The surface this binder covers on holo-[acyl-carrier-protein] synthase from Bacillales is mostly helical, with a strand residue and a few loop residues completing the site. It combines a hydrophobic patch with several arginines, a lysine and a couple of acidic side chains. All structures and outcomes here are computed predictions, plausible but not verified by experiment.

Target sequence: MIKGIGIDIVELNRMKDLLQRQKKIINRVLTPLEKDHFEALSEKRRIEFLAGRFAAKEAFSKAFGTGIGQNLSFLDIEIQKDEKGKPFIIKPFSEGVHLSISHSEQYAIAQVVIEKREEII

Starting binder: GLSPASKSTVRILATEAFDVIIAYLKENFPNDSDLVEEAKDFKQEMLENPDATLLVELLKDYKLFLGGLGDTLEAFIEKAEAAQ

Folding the sequences together gives this model.
């Protein structure tokens, strides 16, 4: 049974503008490990990566029910890639958490589904 | 160039919007004082040099980053767009 669902969509140009005006956004959104991956990318890929991770973390916070704020920060959420290169949420927990990220030339979109620990039918 | 009435409108909107942003940042990002100072700097610049187009863009940046203020910032963005 599903505990919560979240979706978020981000315009790549808005993320680029935010990064240009507030250069510290990278450190506010990305964990140290995610920042290492970000820094290894080309400039175009960096915007896609940042927007995708931002959308994923927003989607998680919506599925979790809190939004980003006092109880759940961007840095409390960490996304890694599995052995097949598929992104997944490892923090704050991975059990029952499902993530998908997609992008086009203009947008990044992410969806998160969080399952209940115990299903009730 | 904005008229004196439009500059006054932009100053009022900027004050109201940035006061909400700053309060939210202090509550939700207490360990990032630069974030609050950046918002204060944008507010001060807008008060000194009112620019409806720049205000719209700044509020859209904060709307993106501060999802918890989404509806509130959207209301300010709509008012600022009307002042362009």
């Amino acid at each position: 049974m599903i505990k919560g669902i979240g979706i978020d969509i981000v315009e790549l140009n808005r993320m680029k503008d935010l990064l240009q005006r507030q250069k510290k956004i990278i450190n506010r959104v990305l964990t140290p490990l995610e920042k290492d991956h970000f820094e290894a990318l080309s400039e175009k890929r960096r915007i896609e990566f940042l927007a995708g991770r931002f959308a994923a973390k927003e989607a998680f916070s919506k599925a979790f029910g809190t939004g980003i704020g006092q109880n759940l920060s961007f840095l409390d959420i960490e996304i890694q890639k599995d052995e097949k290169g598929k992104p997944f949420i490892i923090k704050p927990f991975s059990e029952g958490v499902h993530l998908s990220i997609s992008h086009s030339e203009q947008y990044a979109i992410a969806q998160v589904v969080i399952e209940k620990r115990e299903e009730i039918i | 160039g904005l008229s004196p009435a439009s500059k006054s409108t932009v100053r009022i909107l900027a004050t109201e919007a940035f006061d909400v942003i700053i309060a939210y940042l202090k509550e939700n990002f207490p360990n990032d004082s630069d974030l609050v100072e950046e918002a204060k700097d944008f507010k001060q610049e807008m008060l000194e040099n009112p620019d409806a187009t720049l205000l719209v863009e700044l509020l859209k940046d904060y709307k993106l980053f501060l999802g918890g203020l989404g509806d509130t910032l959207e209301a300010f963005i709509e008012k600022a767009e009307a002042a362009q």

The binder's second helix and the loop before it supply acidic groups: Asp32 and Glu38 form salt bridges with target Arg28, and Asp34 pairs with target Lys24. On the third helix, Glu57 and Asp61 engage target Arg14, while Leu64 and Phe65 lie against the hydrophobic patch. Every mutation below is in the binder, and each design is compared with the parent sequence, meaning the best one up to that point.

The predicted verdict on glutamate 38 to aspartate with leucine 64 to lysine is much worse binding. The model cannot place this design reliably, so only the old contacts offer clues. Binder Leu64 normally touches target Val10, Arg14, Met15, Leu18 and Phe54. A lysine would put positive charge among greasy residues and beside an arginine, a likely problem, although the shorter acid at 38 may contribute.

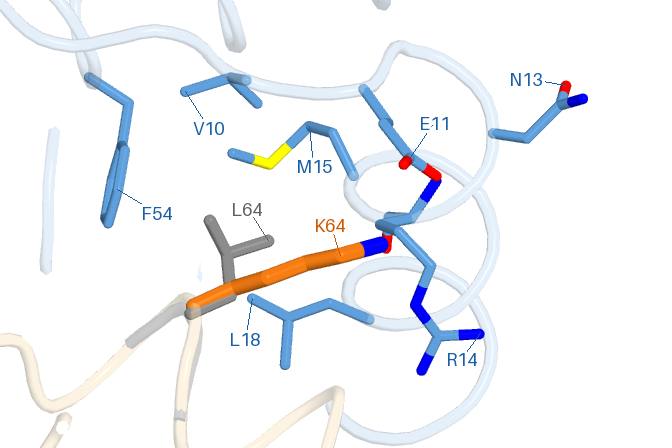
Leucine 64 to lysine, overlaid on the parent's pose, with the old side chain in gray, the new in orange and target residues, including Arg14, Met15, Leu18 and Phe54, in blue. Each close-up shows one of several predicted models, with close polar atoms joined by dashes; only those that persist from model to model count as bonds in the text.

With glutamate 38 to glutamine and glutamate 57 to leucine in place, the binder is expected to bind far worse. Both mutations remove a negative charge, one paired with target Arg28 and the other with target Arg14. No dependable complex emerges, perhaps because two helices lose a salt bridge at once.

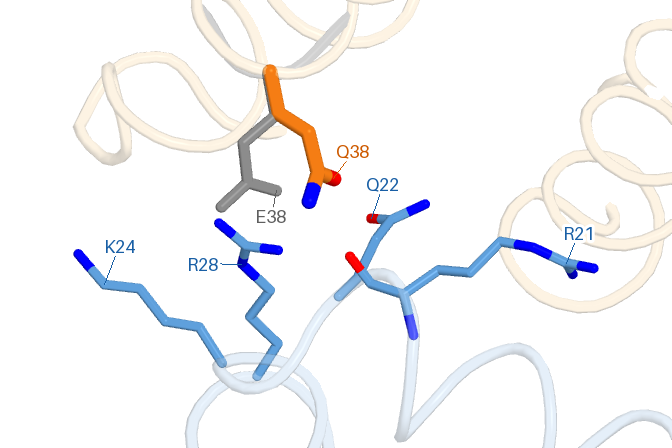
Glutamate 38 to glutamine, overlaid on the parent's pose near target Arg21, Gln22, Lys24 and Arg28.

When glutamate 38 to phenylalanine and tyrosine 62 to asparagine enter the parent sequence, predicted binding declines sharply. The binder's placement becomes uncertain. Its Tyr62 only grazes target Gln22 in the parent, so losing the salt bridge to target Arg28 is the more obvious suspect, but the two mutations are not tested separately.

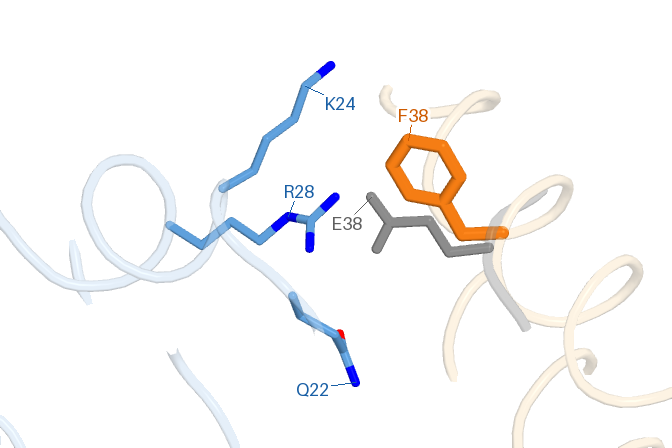
Glutamate 38 to phenylalanine, superimposed on the parent's pose beside target Gln22, Lys24 and Arg28.

For glutamate 38 to aspartate, proline 50 to valine and leucine 64 to phenylalanine, the computed verdict is worse binding. Binder Asp38 still reaches target Arg28 and adds Lys24, while binder position 50 has no lasting contact either way. The new phenylalanine keeps the leucine's hydrophobic partners but loses target Arg14, and binder Glu57 loses its backbone hydrogen bond to that arginine. The ring may be disturbing the fit there.

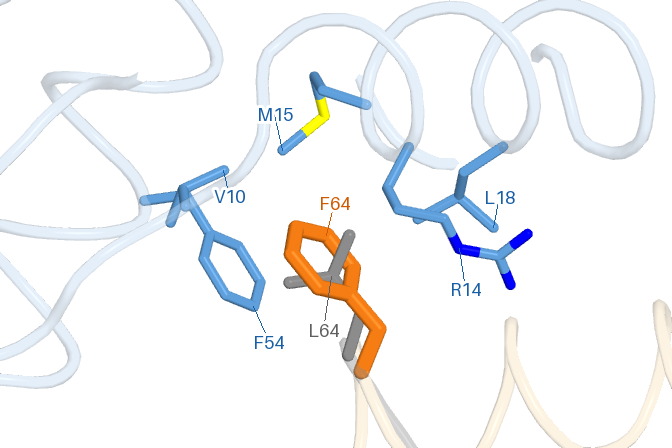
Leucine 64 to phenylalanine among target Val10, Arg14, Met15, Leu18 and Phe54.

With leucine 64 to tryptophan alone, the model suggests a poorer binder. It finds no convincing arrangement for the complex. Since tryptophan is also hydrophobic, I infer that size and shape matter around target Met15, Leu18 and Phe54, where leucine seems to fit better than a broad, rigid ring.

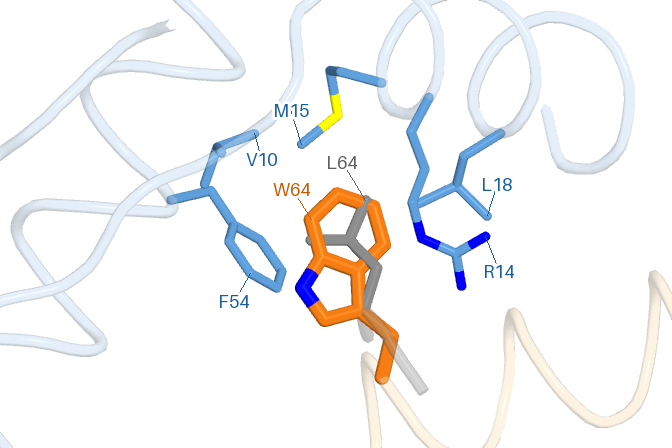
Leucine 64 to tryptophan, with target Val10, Arg14, Met15, Leu18 and Phe54.

When glutamate 27 to aspartate and aspartate 32 to glutamate are introduced, modelled binding declines. In the parent, binder Glu27 just brushes target Gln70, and binder Asp32 pairs with target Arg28. Both charges survive, yet the docking becomes unreliable. Side-chain length may matter to that salt bridge, though there are no trustworthy new contacts to check.

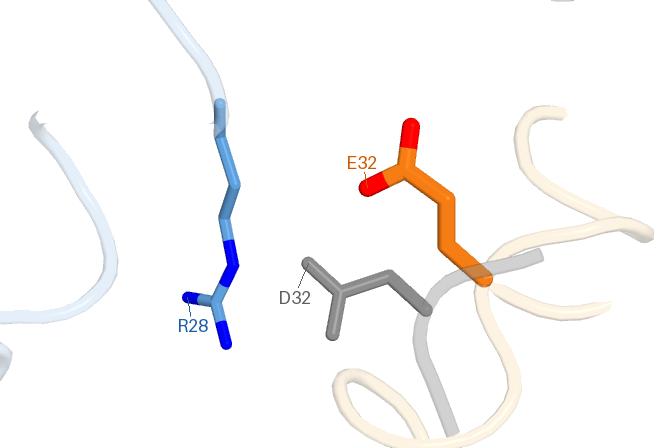
Aspartate 32 to glutamate beside target Arg28.

The prediction for phenylalanine 42 to serine with glutamate 57 to tryptophan is much weaker binding. The first mutation removes a ring that rests on target Gln22, and the second replaces an acidic partner of target Arg14 with neutral bulk. Either could explain why the model no longer settles on a binding mode.

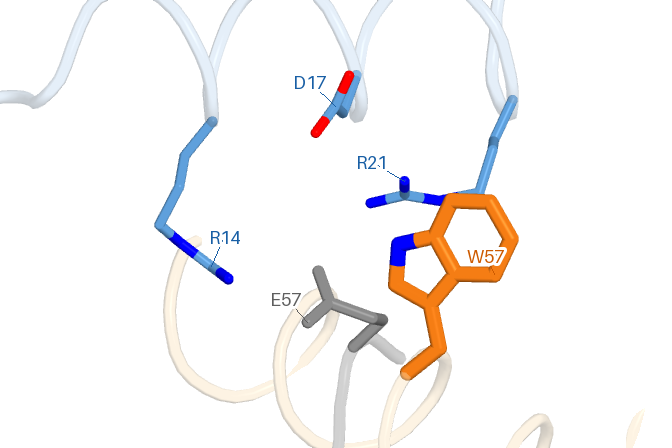
Glutamate 57 to tryptophan near target Arg14, Asp17 and Arg21.

Carrying glutamate 57 to tyrosine and lysine 60 to glutamine, the binder is again expected to bind far worse. Both original residues contact target Arg14, and the design has no well-defined placement. Binder Glu57 does sit near the like charge of target Asp17, but any relief from removing that repulsion appears too small to cover the losses.

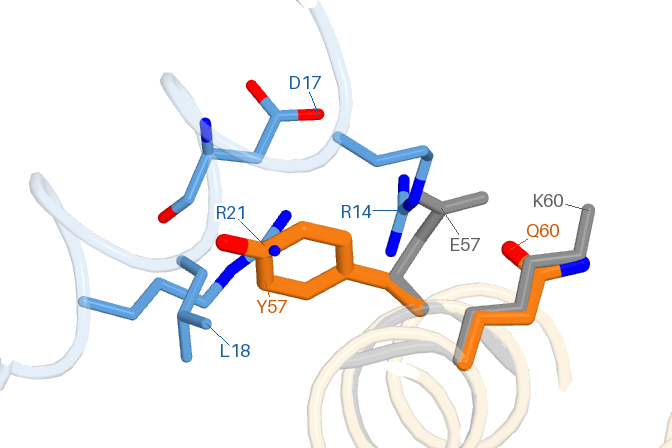
Glutamate 57 to tyrosine and lysine 60 to glutamine, overlaid on the parent's pose with target Arg14, Asp17, Leu18 and Arg21.

When asparagine 28 to glutamine and leucine 35 to phenylalanine are introduced, predicted binding improves. Binder Gln28, on the first helix, stays against target Gly69 and, being one carbon longer, adds a hydrogen bond to the backbone of target Gln70. Binder Phe35 keeps the contact with target Arg28, and aromatic faces generally suit arginine's flat charged group. Elsewhere, binder Phe65 gains target Val29 and Phe54, while binder Leu64 slips off target Val10 and Leu18. Neither mutation can take sole credit, and both are carried forward.

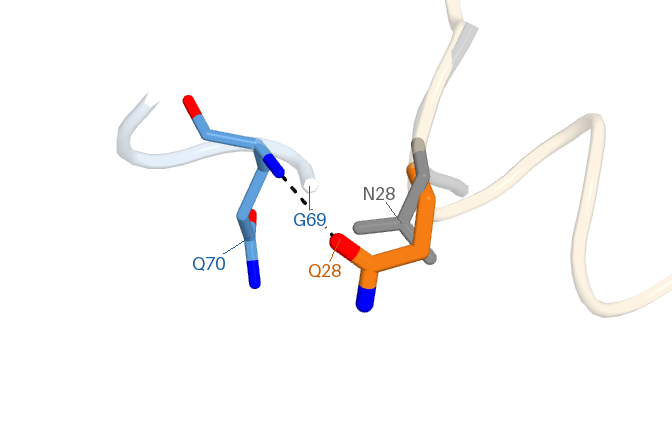
Asparagine 28 to glutamine beside target Gly69 and Gln70.

For leucine 25 to isoleucine, serine 33 to proline and glycine 67 to serine, the computed verdict is better binding. Binder Ser67, in the loop after the third helix, gives target Glu58 a hydrogen bond that the glycine did not. That is the visible gain, but the other two mutations could help by shaping the binder, despite making no persistent target contact. All three join the parent sequence.

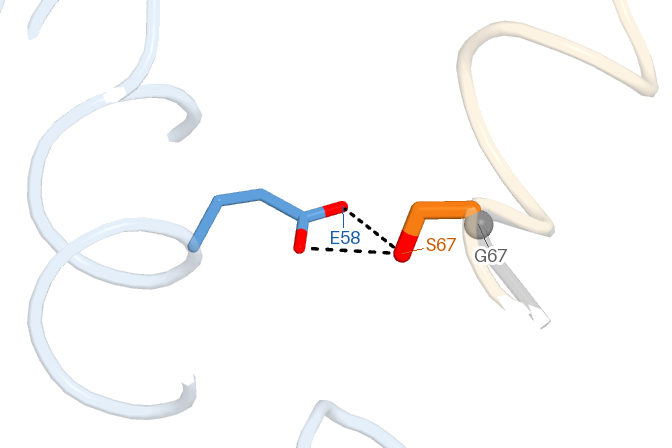
Glycine 67 to serine next to target Glu58.

With phenylalanine 35 to isoleucine and glutamate 38 to aspartate in place, the binder is predicted to bind worse. Both new side chains still contact target Arg28, and the aspartate also pairs with target Lys24. However, binder Asp34 switches from that lysine to target Arg28, and binder Phe65 loses target Val29 and Phe54. Keeping the local contacts may therefore come at the cost of packing on a neighbouring helix.

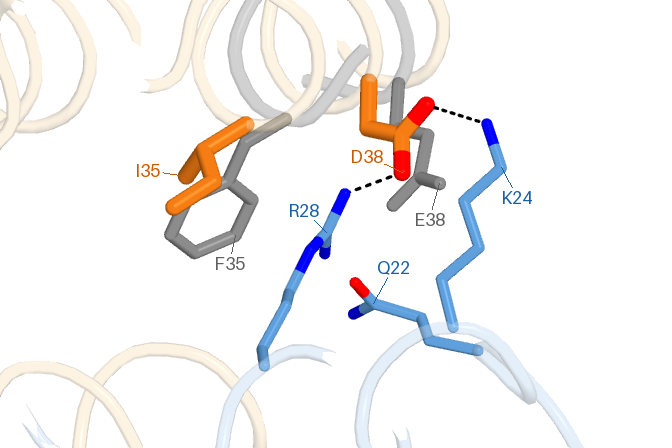
Phenylalanine 35 to isoleucine and glutamate 38 to aspartate, with target Gln22, Lys24 and Arg28.

When glutamine 84 to arginine is introduced, modelled binding holds about steady. This is the binder's C-terminal residue, and neither side chain makes regular contact with the target, which fits the neutral result. The parent keeps its glutamine.

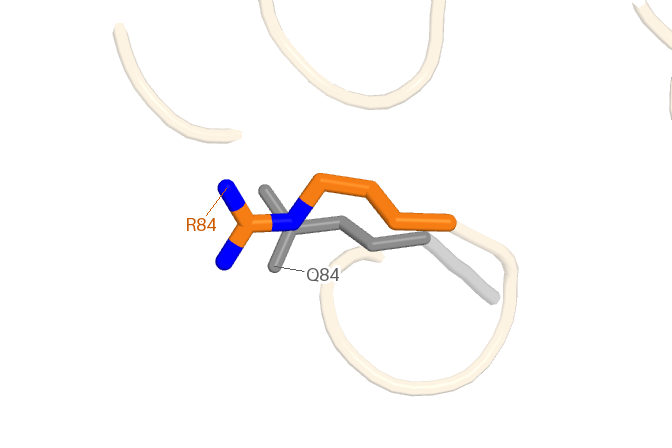
Glutamine 84 to arginine, with no target residue near enough to draw.

The predicted verdict on glutamate 57 to isoleucine, leucine 64 to alanine and phenylalanine 65 to tyrosine is far worse binding. In the current parent, binder Glu57 bridges target Arg14 and Arg21, and binder Leu64 again reaches target Val10 and Leu18. The design removes that acid, shrinks the leucine and adds a hydroxyl to a ring lying against target Leu18, Val29, Phe54 and Phe74. Each could hurt, and without a credible complex they cannot be untangled.

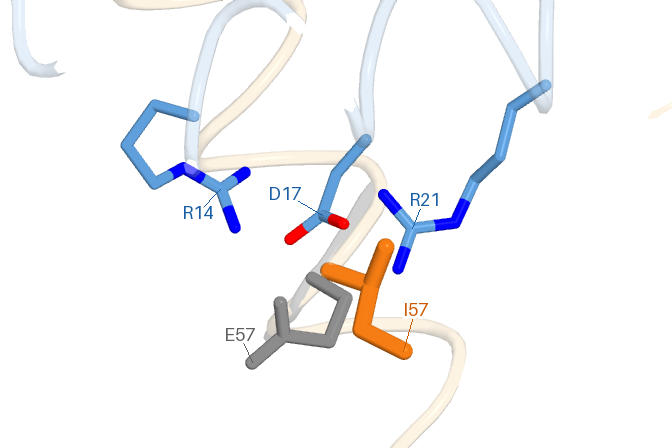
Glutamate 57 to isoleucine, superimposed on the parent's pose near target Arg14, Asp17 and Arg21.

With phenylalanine 65 to methionine as its only mutation, the binder is expected to bind better. The ring touches target Leu18, Arg28, Val29, Phe54 and Phe74, whereas methionine settles against target Leu18 and Ile25. Binder Tyr62 also gains a hydrogen bond to target Gln22. The narrower packing does not itself explain the gain, but a flexible side chain may let the third helix seat more comfortably. The methionine is kept.

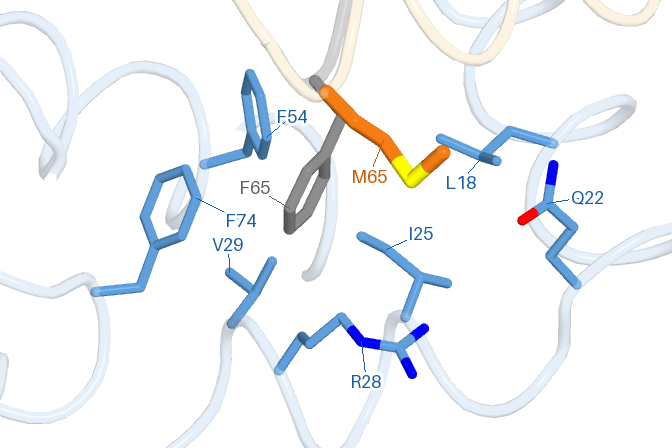
Phenylalanine 65 to methionine among target residues including Leu18, Ile25, Val29, Phe54 and Phe74.

When tyrosine 24 to isoleucine goes into this parent, computed binding declines. Binder Tyr24 only skims target Ile68, and isoleucine makes no stable contact. The cost looks indirect: binder Gln28 loses its hydrogen bonds to target Gln70 and leans on target Ile68, while binder Phe29 moves from that isoleucine to target Arg28 and Phe74. The tyrosine may help position its neighbours, and it stays.

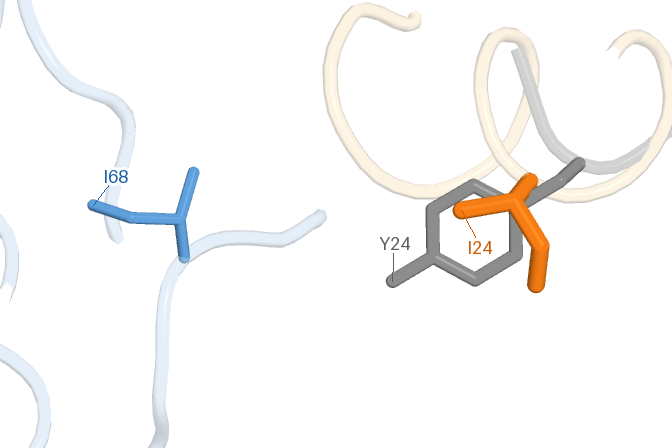
Tyrosine 24 to isoleucine near target Ile68.

For aspartate 34 to isoleucine, aspartate 61 to tyrosine and serine 67 to arginine, the model's verdict is much worse binding. Binder position 34 gives up its salt bridge to target Lys24. Binder Tyr61 lies against target Leu18 and Ile25 but forfeits the aspartate's links to target Arg14, Arg21 and Gln22. Binder Glu57 also loses its bonds to target Arg14, and binder Gln28 loses a hydrogen bond to target Gln70. The new arginine pairs with target Asp8 and Glu58, though close to the positive target Lys62. Those gains, and some extra packing elsewhere, apparently cannot replace the lost polar network.

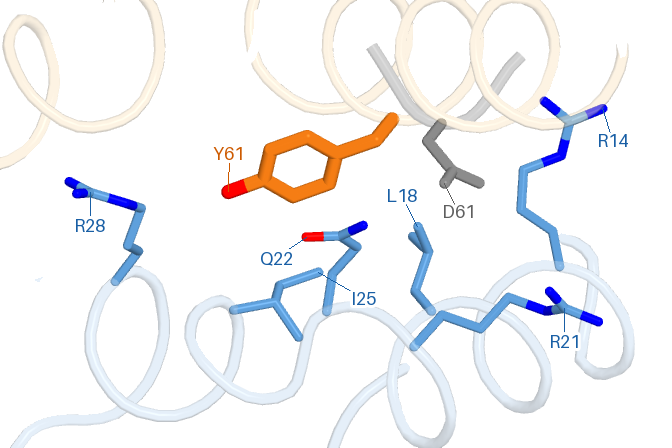
Aspartate 61 to tyrosine, with target Arg14, Leu18, Arg21, Gln22, Ile25 and Arg28.

The best design overall is the one that adds phenylalanine 65 to methionine, and it also carries Ile25, Gln28, Pro33, Phe35 and Ser67. It ranks far above the start in predicted binding, and its interface is modelled with confidence.

Final binder: GLSPASKSTVRILATEAFDVIIAYIKEQFPNDPDFVEEAKDFKQEMLENPDATLLVELLKDYKLMLSGLGDTLEAFIEKAEAAQ

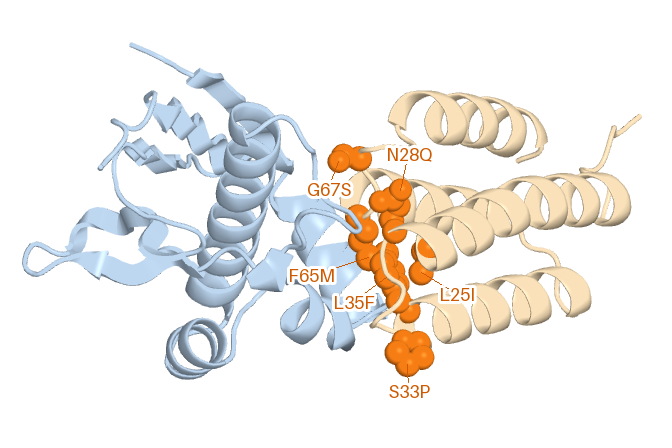
The whole final complex, with the target in pale blue, the binder in pale orange and side chains that differ from the start as orange spheres.

Against this target, the predictions favor two acidic clusters flanking moderately sized hydrophobic side chains. Binder Asp32, Asp34 and Glu38 serve target Lys24 and Arg28, while binder Glu57 and Asp61 serve target Arg14 and Arg21. On the hydrophobic patch, single mutations favor leucine over tryptophan at binder position 64 and methionine over phenylalanine at 65.

Around that core, the predictions favor keeping binder Tyr24. They also support a glutamine at 28 to reach the target backbone, an aromatic at 35 against target Arg28 and a small hydrogen-bond donor at 67, although these were only tested alongside other mutations. They argue against trading the interface acids for neutral residues, shortening the glutamate at 38, or putting a charge or a large ring at 64, since every design containing such a mutation is predicted to bind worse than its parent.